The target is a GLPGLI family protein from an unclassified Salegentibacter, or possibly one domain of it: MKVSTLSLLFFMLLSNLLFSQEYVEINYKGREGVILYRSYFSDKYLQTHQVFNLKISEVYQFEKKLDELGIPYKSYVRKYEGIVKDDQKLISVKMLKNNTLHQYDNPNWKEDKTVYIHSCGIRGIIYNMLTDKIIYNKNYECE

The starting design is a minibinder of 79 residues: NFPNLSRQAQLELAQIADMKEYTKDNPDFEEFMEALEELIKALEKAGLTGDQVVKEALQTAQKFLLFVMEEEEKQKKQQ

Predicted starting complex, target first:
Amino acid sequence: MKVSTLSLLFFMLLSNLLFSQEYVEINYKGREGVILYRSYFSDKYLQTHQVFNLKISEVYQFEKKLDELGIPYKSYVRKYEGIVKDDQKLISVKMLKNNTLHQYDNPNWKEDKTVYIHSCGIRGIIYNMLTDKIIYNKNYECE
Amino acid sequence: NFPNLSRQAQLELAQIADMKEYTKDNPDFEEFMEALEELIKALEKAGLTGDQVVKEALQTAQKFLLFVMEEEEKQKKQQ
Repeated sequence: MKVSTLSLLFFMLLSNLLFSQEYVEINYKGREGVILYRSYFSDKYLQTHQVFNLKISEVYQFEKKLDELGIPYKSYVRKYEGIVKDDQKLISVKMLKNNTLHQYDNPNWKEDKTVYIHSCGIRGIIYNMLTDKIIYNKNYECE
Repeated sequence: NFPNLSRQAQLELAQIADMKEYTKDNPDFEEFMEALEELIKALEKAGLTGDQVVKEALQTAQKFLLFVMEEEEKQKKQQ
């Protein structure tokens, strides 16, 4: 086995891993976000969550609903996932304030796979796509 | 089918294709889709990938989607 050949294959695999996106970038009226796909999540998470891949059009209709409700949360960036629970299709979004991102010194927020629901400056919203209702909307304060 | 596209680019192209149902009455979007597919096809025929073209096209397609949605809102307010 040639060491240089194995090293080249390893770097090629690393390059794919480094440039692999497990999400799709989305922008609704300047509101920046990412749709998180199933491959973004660990196997442990997927054992307890039925994740499905949201369409940009579905997220846009959700964001339009927020506008209609008067709660657009324009100063946040968004991490969206689709979840099926009890035969209901849900959009689960974690919204992060831009100053919170700078505060945590995390310029790579799109790739960050940590759970944000208990971190300061994060707002969690869950929207039921079948009933067209917000069923959860909480802000997790720093204090 | 565009076999030279990366998995990420194929996901992005699928997102663009989904928008067709929301923009199907817009002839500019149909022309955009035809031009995009022809460009990807030409690149693959030359042994290249259309990955960067698809990535840029996704940004443009979102602008089309927003434009269509805003035009629908204007027409509702005028009626």

The site on the target combines a strand running from Tyr23 to Tyr28, a helical face bearing Ile56, Ser57, Tyr60, Gln61 and Lys64, and nearby loop residues such as Gln21, Lys29, Tyr37 and Lys55. The binder meets it with helices 1 and 3. Every structure and every effect on binding described here comes from computation, not measurement. Each trial mutates the best design so far, the incumbent, and is compared with it.

Trial 1 combines D18N and L65S. Asp18, on the binder's helix 1, forms a salt bridge with target Lys55 and a hydrogen bond with Ser57, while Leu65, on helix 3, rests against target Ser57 and Tyr60. The pair is predicted to destabilize the complex severely, and no reliable binding mode emerges. Losing the charge, the nonpolar bulk or both could be responsible.

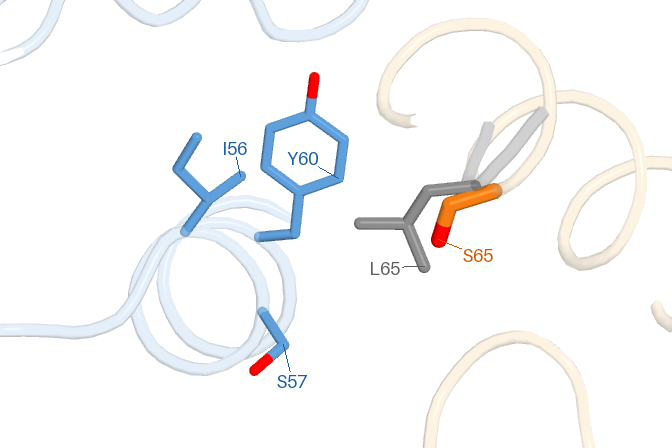
L65S laid onto the earlier design's pose near target Ile56, Ser57 and Tyr60, with the old side chain gray, the new one orange and target residues blue. Dashes in these pictures mark polar contacts in a single prediction; the text counts only contacts that most of the models share.

In trial 2 the mutations are Q8Y and E73M. Gln8, on helix 1, hydrogen bonds to target Gln21 and the backbone of Tyr23; Glu73, on helix 3, pairs with target Lys64. The variant ranks far worse. The binder shifts, with Tyr8 lying against Gln21 and Met73 against Lys64. Both positions have traded polar bonds for simple contact, and either loss may matter.

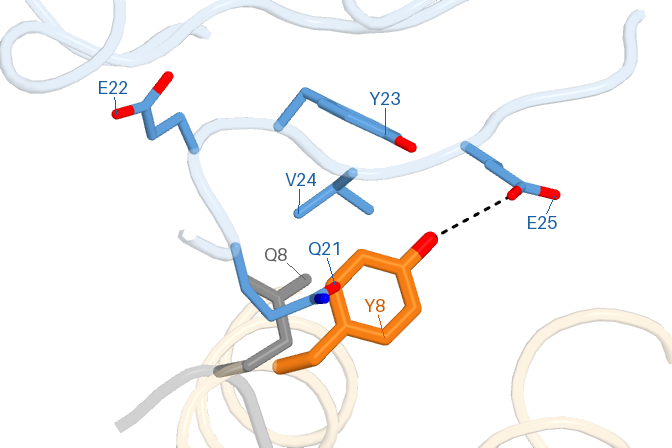
Q8Y beside the target stretch from Gln21 to Glu25.

Trial 3 brings A9G on helix 1 and K45A on helix 2, where neither original residue has a lasting contact with the target. Together they are expected to enhance affinity, and both pass into the new incumbent. The replacements also stay clear of the target. Elsewhere, binder Met69 picks up target Gln61, and binder Gln15 loses its packing against Lys55. These contacts do not explain the gain, and neither mutation can be credited alone.

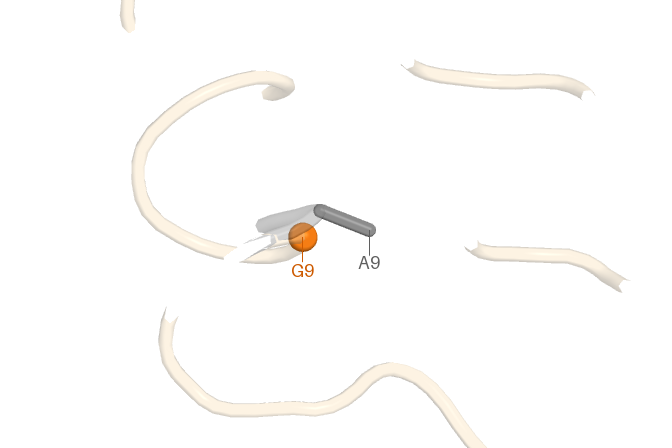
A9G, with no target residue close enough to be drawn.

Trial 4 makes the mutation L11M, at a helix 1 leucine that leans on target Tyr37. This is predicted to stabilize the complex, so Met11 is carried forward alongside Gly9 and Ala45. Methionine keeps Tyr37 and also reaches target Tyr23 and Val24, probably because its longer, flexible chain spreads over more of this nonpolar patch. Binder Gln15 again packs against target Lys55, and Asp18 makes the bonds to Lys55 and Ser57 seen at the start.

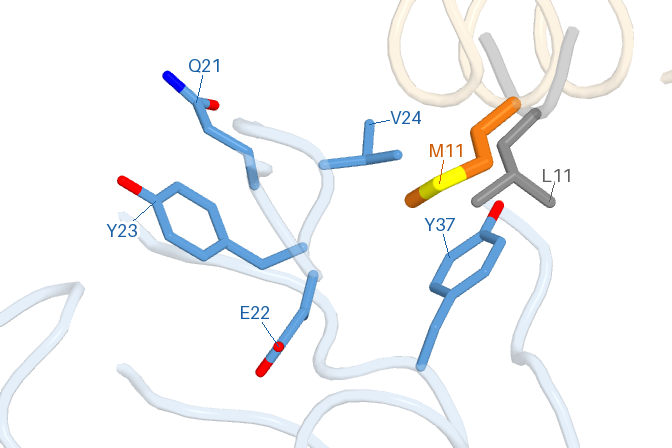
L11M among target Gln21, Glu22, Tyr23, Val24 and Tyr37.

On helix 3, Leu58 only grazes target Val24, Glu25 and Ile56, and trial 5 replaces it through L58R. The design ranks far below the incumbent. Arginine does make contacts, packing against Val24 and Ile56 and hydrogen bonding to the Glu25 backbone. However, binder Asp18 loses its bonds to target Lys55 and Ser57, and binder Gln62 its bond to the Asn27 backbone. Accommodating the long, charged side chain seems to cost more valuable interactions.

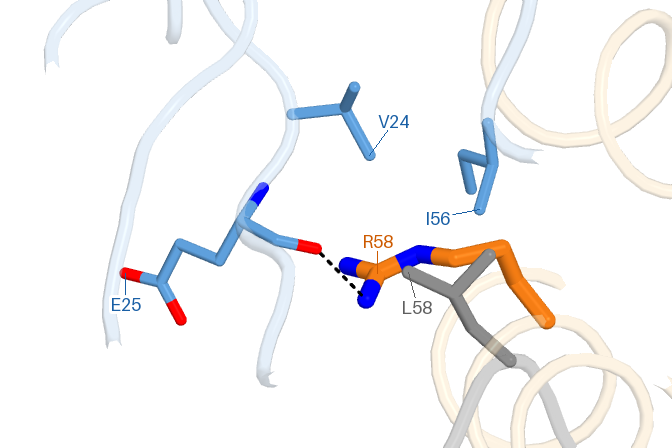
L58R next to target Val24, Glu25 and Ile56.

Trial 6 is D18Q, at the aspartate that engages target Lys55 and Ser57. A large drop in affinity is predicted, and the binder has no dependable placement. Glutamine can still form hydrogen bonds, but it is neutral and longer, which suggests that the charge or short reach of aspartate matters.

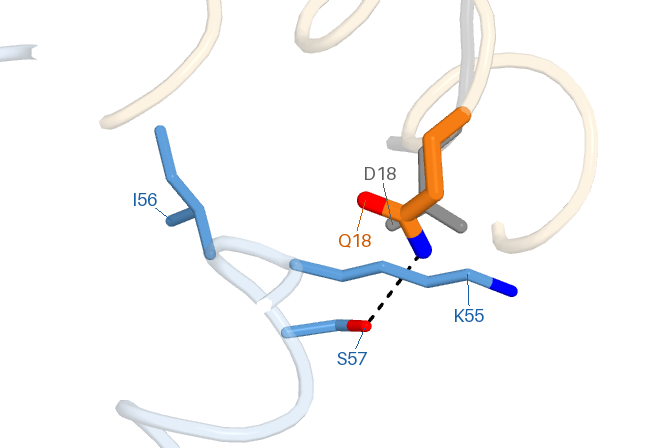
D18Q with target Lys55, Ile56 and Ser57.

With M69H, trial 7 turns to a helix 3 methionine lying across target Tyr60 and Gln61. The mutation is expected to reduce affinity sharply. The model settles on no convincing complex, so the new contacts are unknown. A rigid, polar ring may be unable to follow this surface as a flexible methionine does.

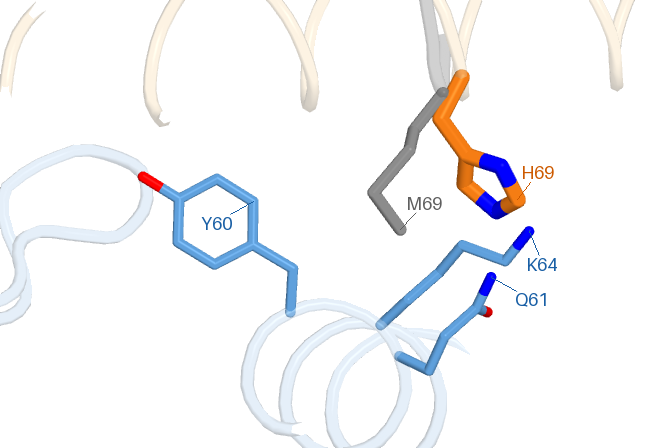
M69H laid onto the earlier design's pose, near target Tyr60, Gln61 and Lys64.

Trial 8 tests Q8L. In the incumbent, Gln8 touches target Gln21 and hydrogen bonds to the Tyr23 backbone. This variant ranks worse. Leucine merely brushes target Tyr23 and Val24, and although it is about the size of glutamine, it has no polar group to offer the backbone. That missing bond is the likely cost.

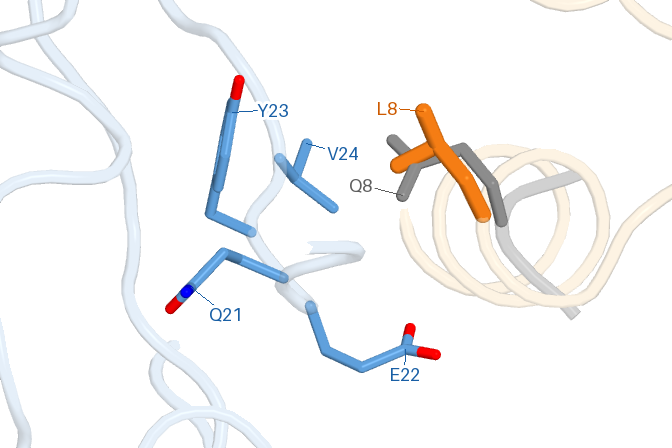
Q8L alongside target Gln21, Glu22, Tyr23 and Val24.

In trial 9, M69Y places a tyrosine where the binder's methionine contacts target Tyr60 and Gln61. The complex is predicted to be strongly destabilized, with no trustworthy arrangement of the two proteins. Histidine and tyrosine are both stiff rings with polar groups, so the position appears to prefer a slender, pliable, nonpolar chain.

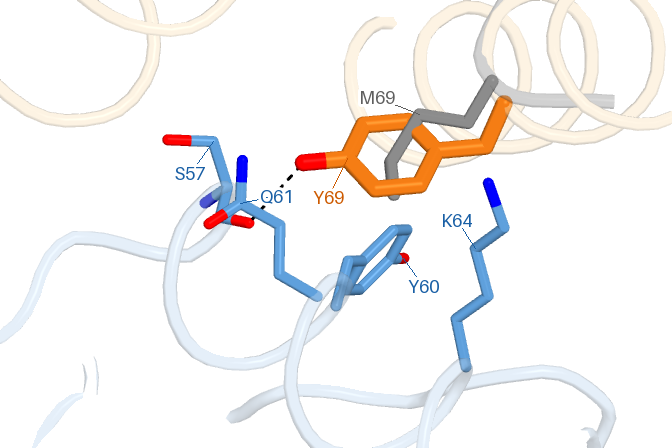
M69Y facing target Ser57, Tyr60, Gln61 and Lys64.

Trial 10 joins Q8Y to K76R. Gln8 supplies the bond to the target's Tyr23 backbone, and Lys76, on helix 3, sits near the like charge of target Lys64. The result ranks much worse. Tyr8 packs against target Gln21 and Glu22 without the backbone bond, Arg76 leaves the like charges together, and binder Leu58 settles against target Ile56. The lost bond is a plausible cause, as with leucine, though arginine may contribute.

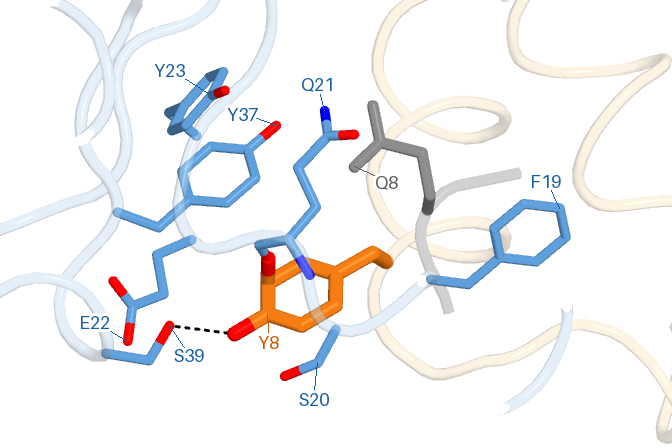
Q8Y with target Phe19 through Tyr23, Tyr37 and Ser39.

For trial 11 the mutation is L65Q, at a leucine now nestled against target Ile56, Ser57 and Tyr60. Affinity is expected to fall steeply. Glutamine retains Ser57 and Tyr60 but loses Ile56, and neighboring binder Leu66 swaps target Lys29 for Tyr60. A polar amide is probably a poor partner for this largely hydrophobic surface, which could also apply to the serine in trial 1.

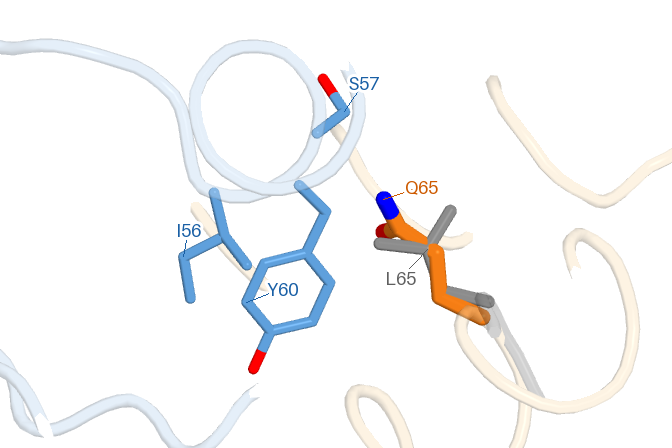
L65Q against target Ile56, Ser57 and Tyr60.

Trial 12 pairs M11R with E70D. Met11 covers target Tyr23, Val24 and Tyr37, while Glu70, on helix 3, touches target Lys29. The combination is predicted to destabilize the complex. Yet Arg11 keeps Tyr37, forms a salt bridge with target Glu22 and hydrogen bonds to Ser39, and Asp70 forms a salt bridge with Lys29. Binder Lys76 also leaves target Lys64. These gains apparently fail to repay the lost packing on Tyr23 and Val24 and the loss of binder Asp18's polar bonds, though the two mutations cannot be separated.

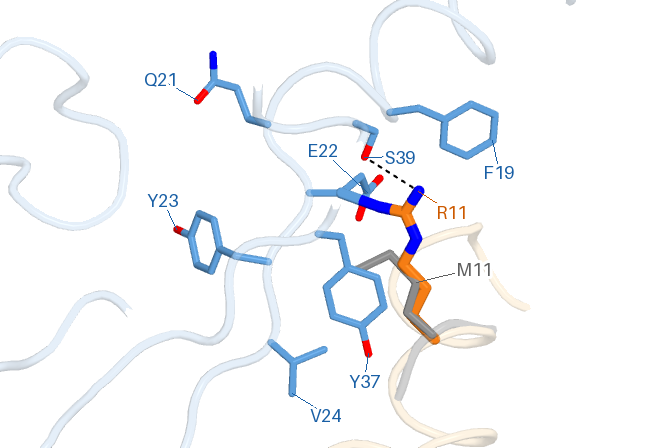
M11R surrounded by target Phe19, Gln21 through Val24, Tyr37 and Ser39.

Trial 13 reverses a charge with E73K, at a glutamate that only skims target Lys64 in the incumbent. The variant ranks worse. Lysine makes equally little contact, binder Lys76 moves away from Lys64, and binder Asp18 loses its bonds to target Lys55 and Ser57. A less favorable charge near Lys64 may be the reason, but the local contacts say little.

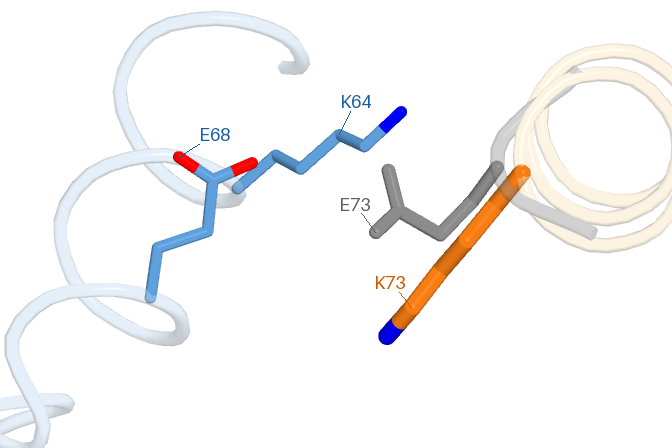
E73K near target Lys64 and Glu68.

Q15L is the mutation in trial 14. Gln15, on helix 1, packs against target Val24, Lys55 and Ile56, and hydrogen bonds to Tyr37 and the backbones of Leu54 and Ile56. Its replacement is expected to reduce affinity greatly. Leucine keeps only the packing on Val24 and Ile56. Despite those nonpolar neighbors, the spot seems to need an amide, which can both donate and accept hydrogen bonds.

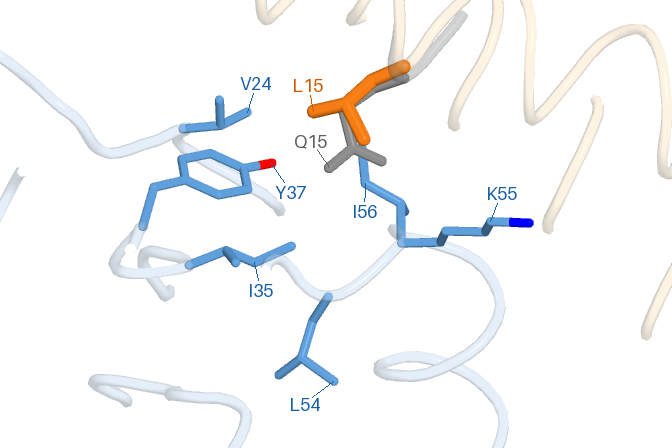
Q15L amid target Val24, Ile35, Tyr37, Leu54, Lys55 and Ile56.

Trial 15 applies D18W to the binder's partner for target Lys55 and Ser57. It ranks far worse and yields no credible docked structure. Tryptophan, glutamine and asparagine differ widely in size, but all lack the negative charge, which points to the salt bridge as the common loss.

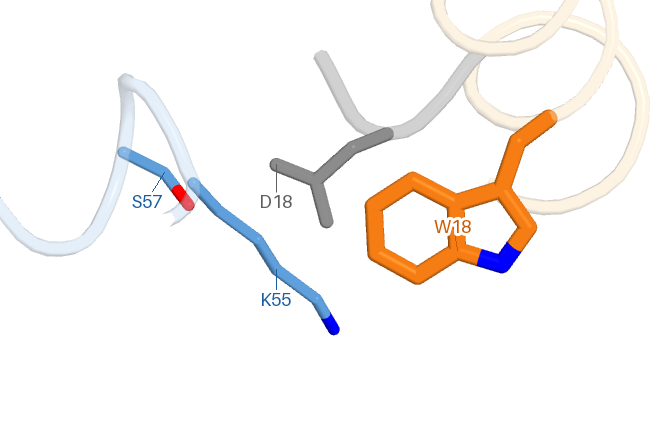
D18W laid onto the earlier design's pose, beside target Lys55 and Ser57.

Trial 16 makes Q8L and L65Q together, replacing the glutamine bonded to the target's Tyr23 backbone and the leucine on target Ile56, Ser57 and Tyr60. The prediction is a heavily destabilized complex, with no well-defined binding mode. Each mutation ranks worse alone, and together they presumably loosen the hold of both helices.

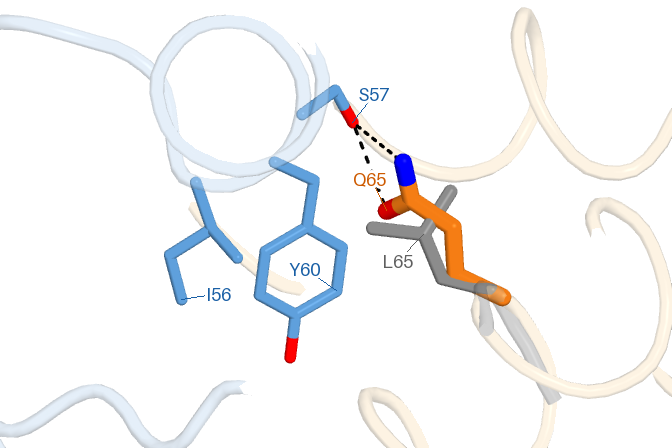
L65Q shown with target Ile56, Ser57 and Tyr60.

In trial 17, M19A shortens a helix 1 side chain that rests on target Ile56. This is expected to reduce affinity. Alanine no longer reaches the target, binder Gln15 loses its packing against Lys55, and Asp18 loses its bonds to Lys55 and Ser57. New contacts from binder Met69 to target Ser57 and Glu73 to Lys64 do not make up for this. Met19 may both cover Ile56 and steady its polar neighbors.

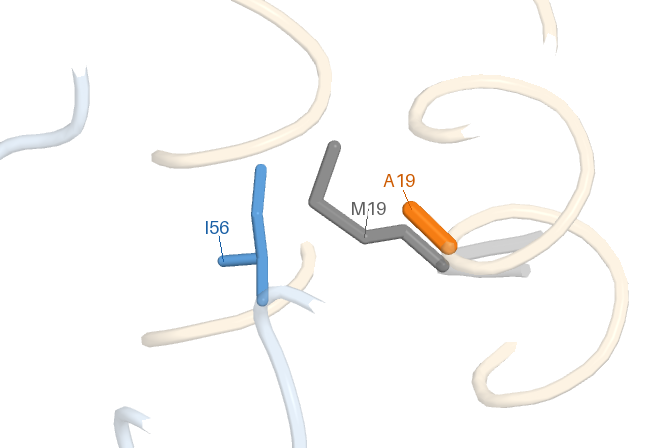
M19A opposite target Ile56.

The best design overall is that of trial 4, which carries A9G, L11M and K45A, ranks better than the start and has a confidently predicted interface: NFPNLSRQGQMELAQIADMKEYTKDNPDFEEFMEALEELIKALEAAGLTGDQVVKEALQTAQKFLLFVMEEEEKQKKQQ

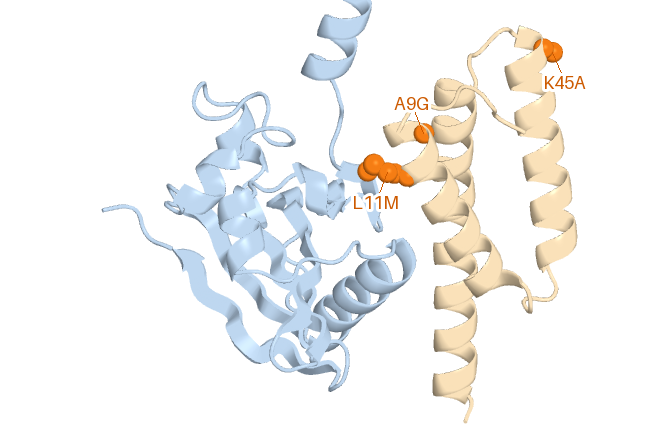
The whole final complex, with the target pale blue, the binder pale orange and the side chains that differ from the start as orange spheres.

For this target, the predictions favor precise polar contacts set among nonpolar packing. On binder helix 1, they favor Gln8 for the target's Tyr23 backbone, Gln15 for Tyr37 and the Leu54 and Ile56 backbones, and a negative Asp18 for Lys55 and Ser57. Between and beside these, flexible methionines suit position 11, over target Tyr23, Val24 and Tyr37, and position 19, over Ile56. On helix 3, they favor hydrophobic Leu65 and Met69 against the target face around Tyr60. Binder Tyr22, Gln62 and Leu66 also line the modelled interface, but their alternatives are untested.

The predictions disfavor removing the amides at binder positions 8 and 15 or the charge at 18, trimming 19 to alanine, making 65 polar, placing polar rings at 69, and introducing arginine at 58 or lysine at 73. Even a new salt bridge or hydrogen bond can accompany a worse ranking when established contacts are lost along the way.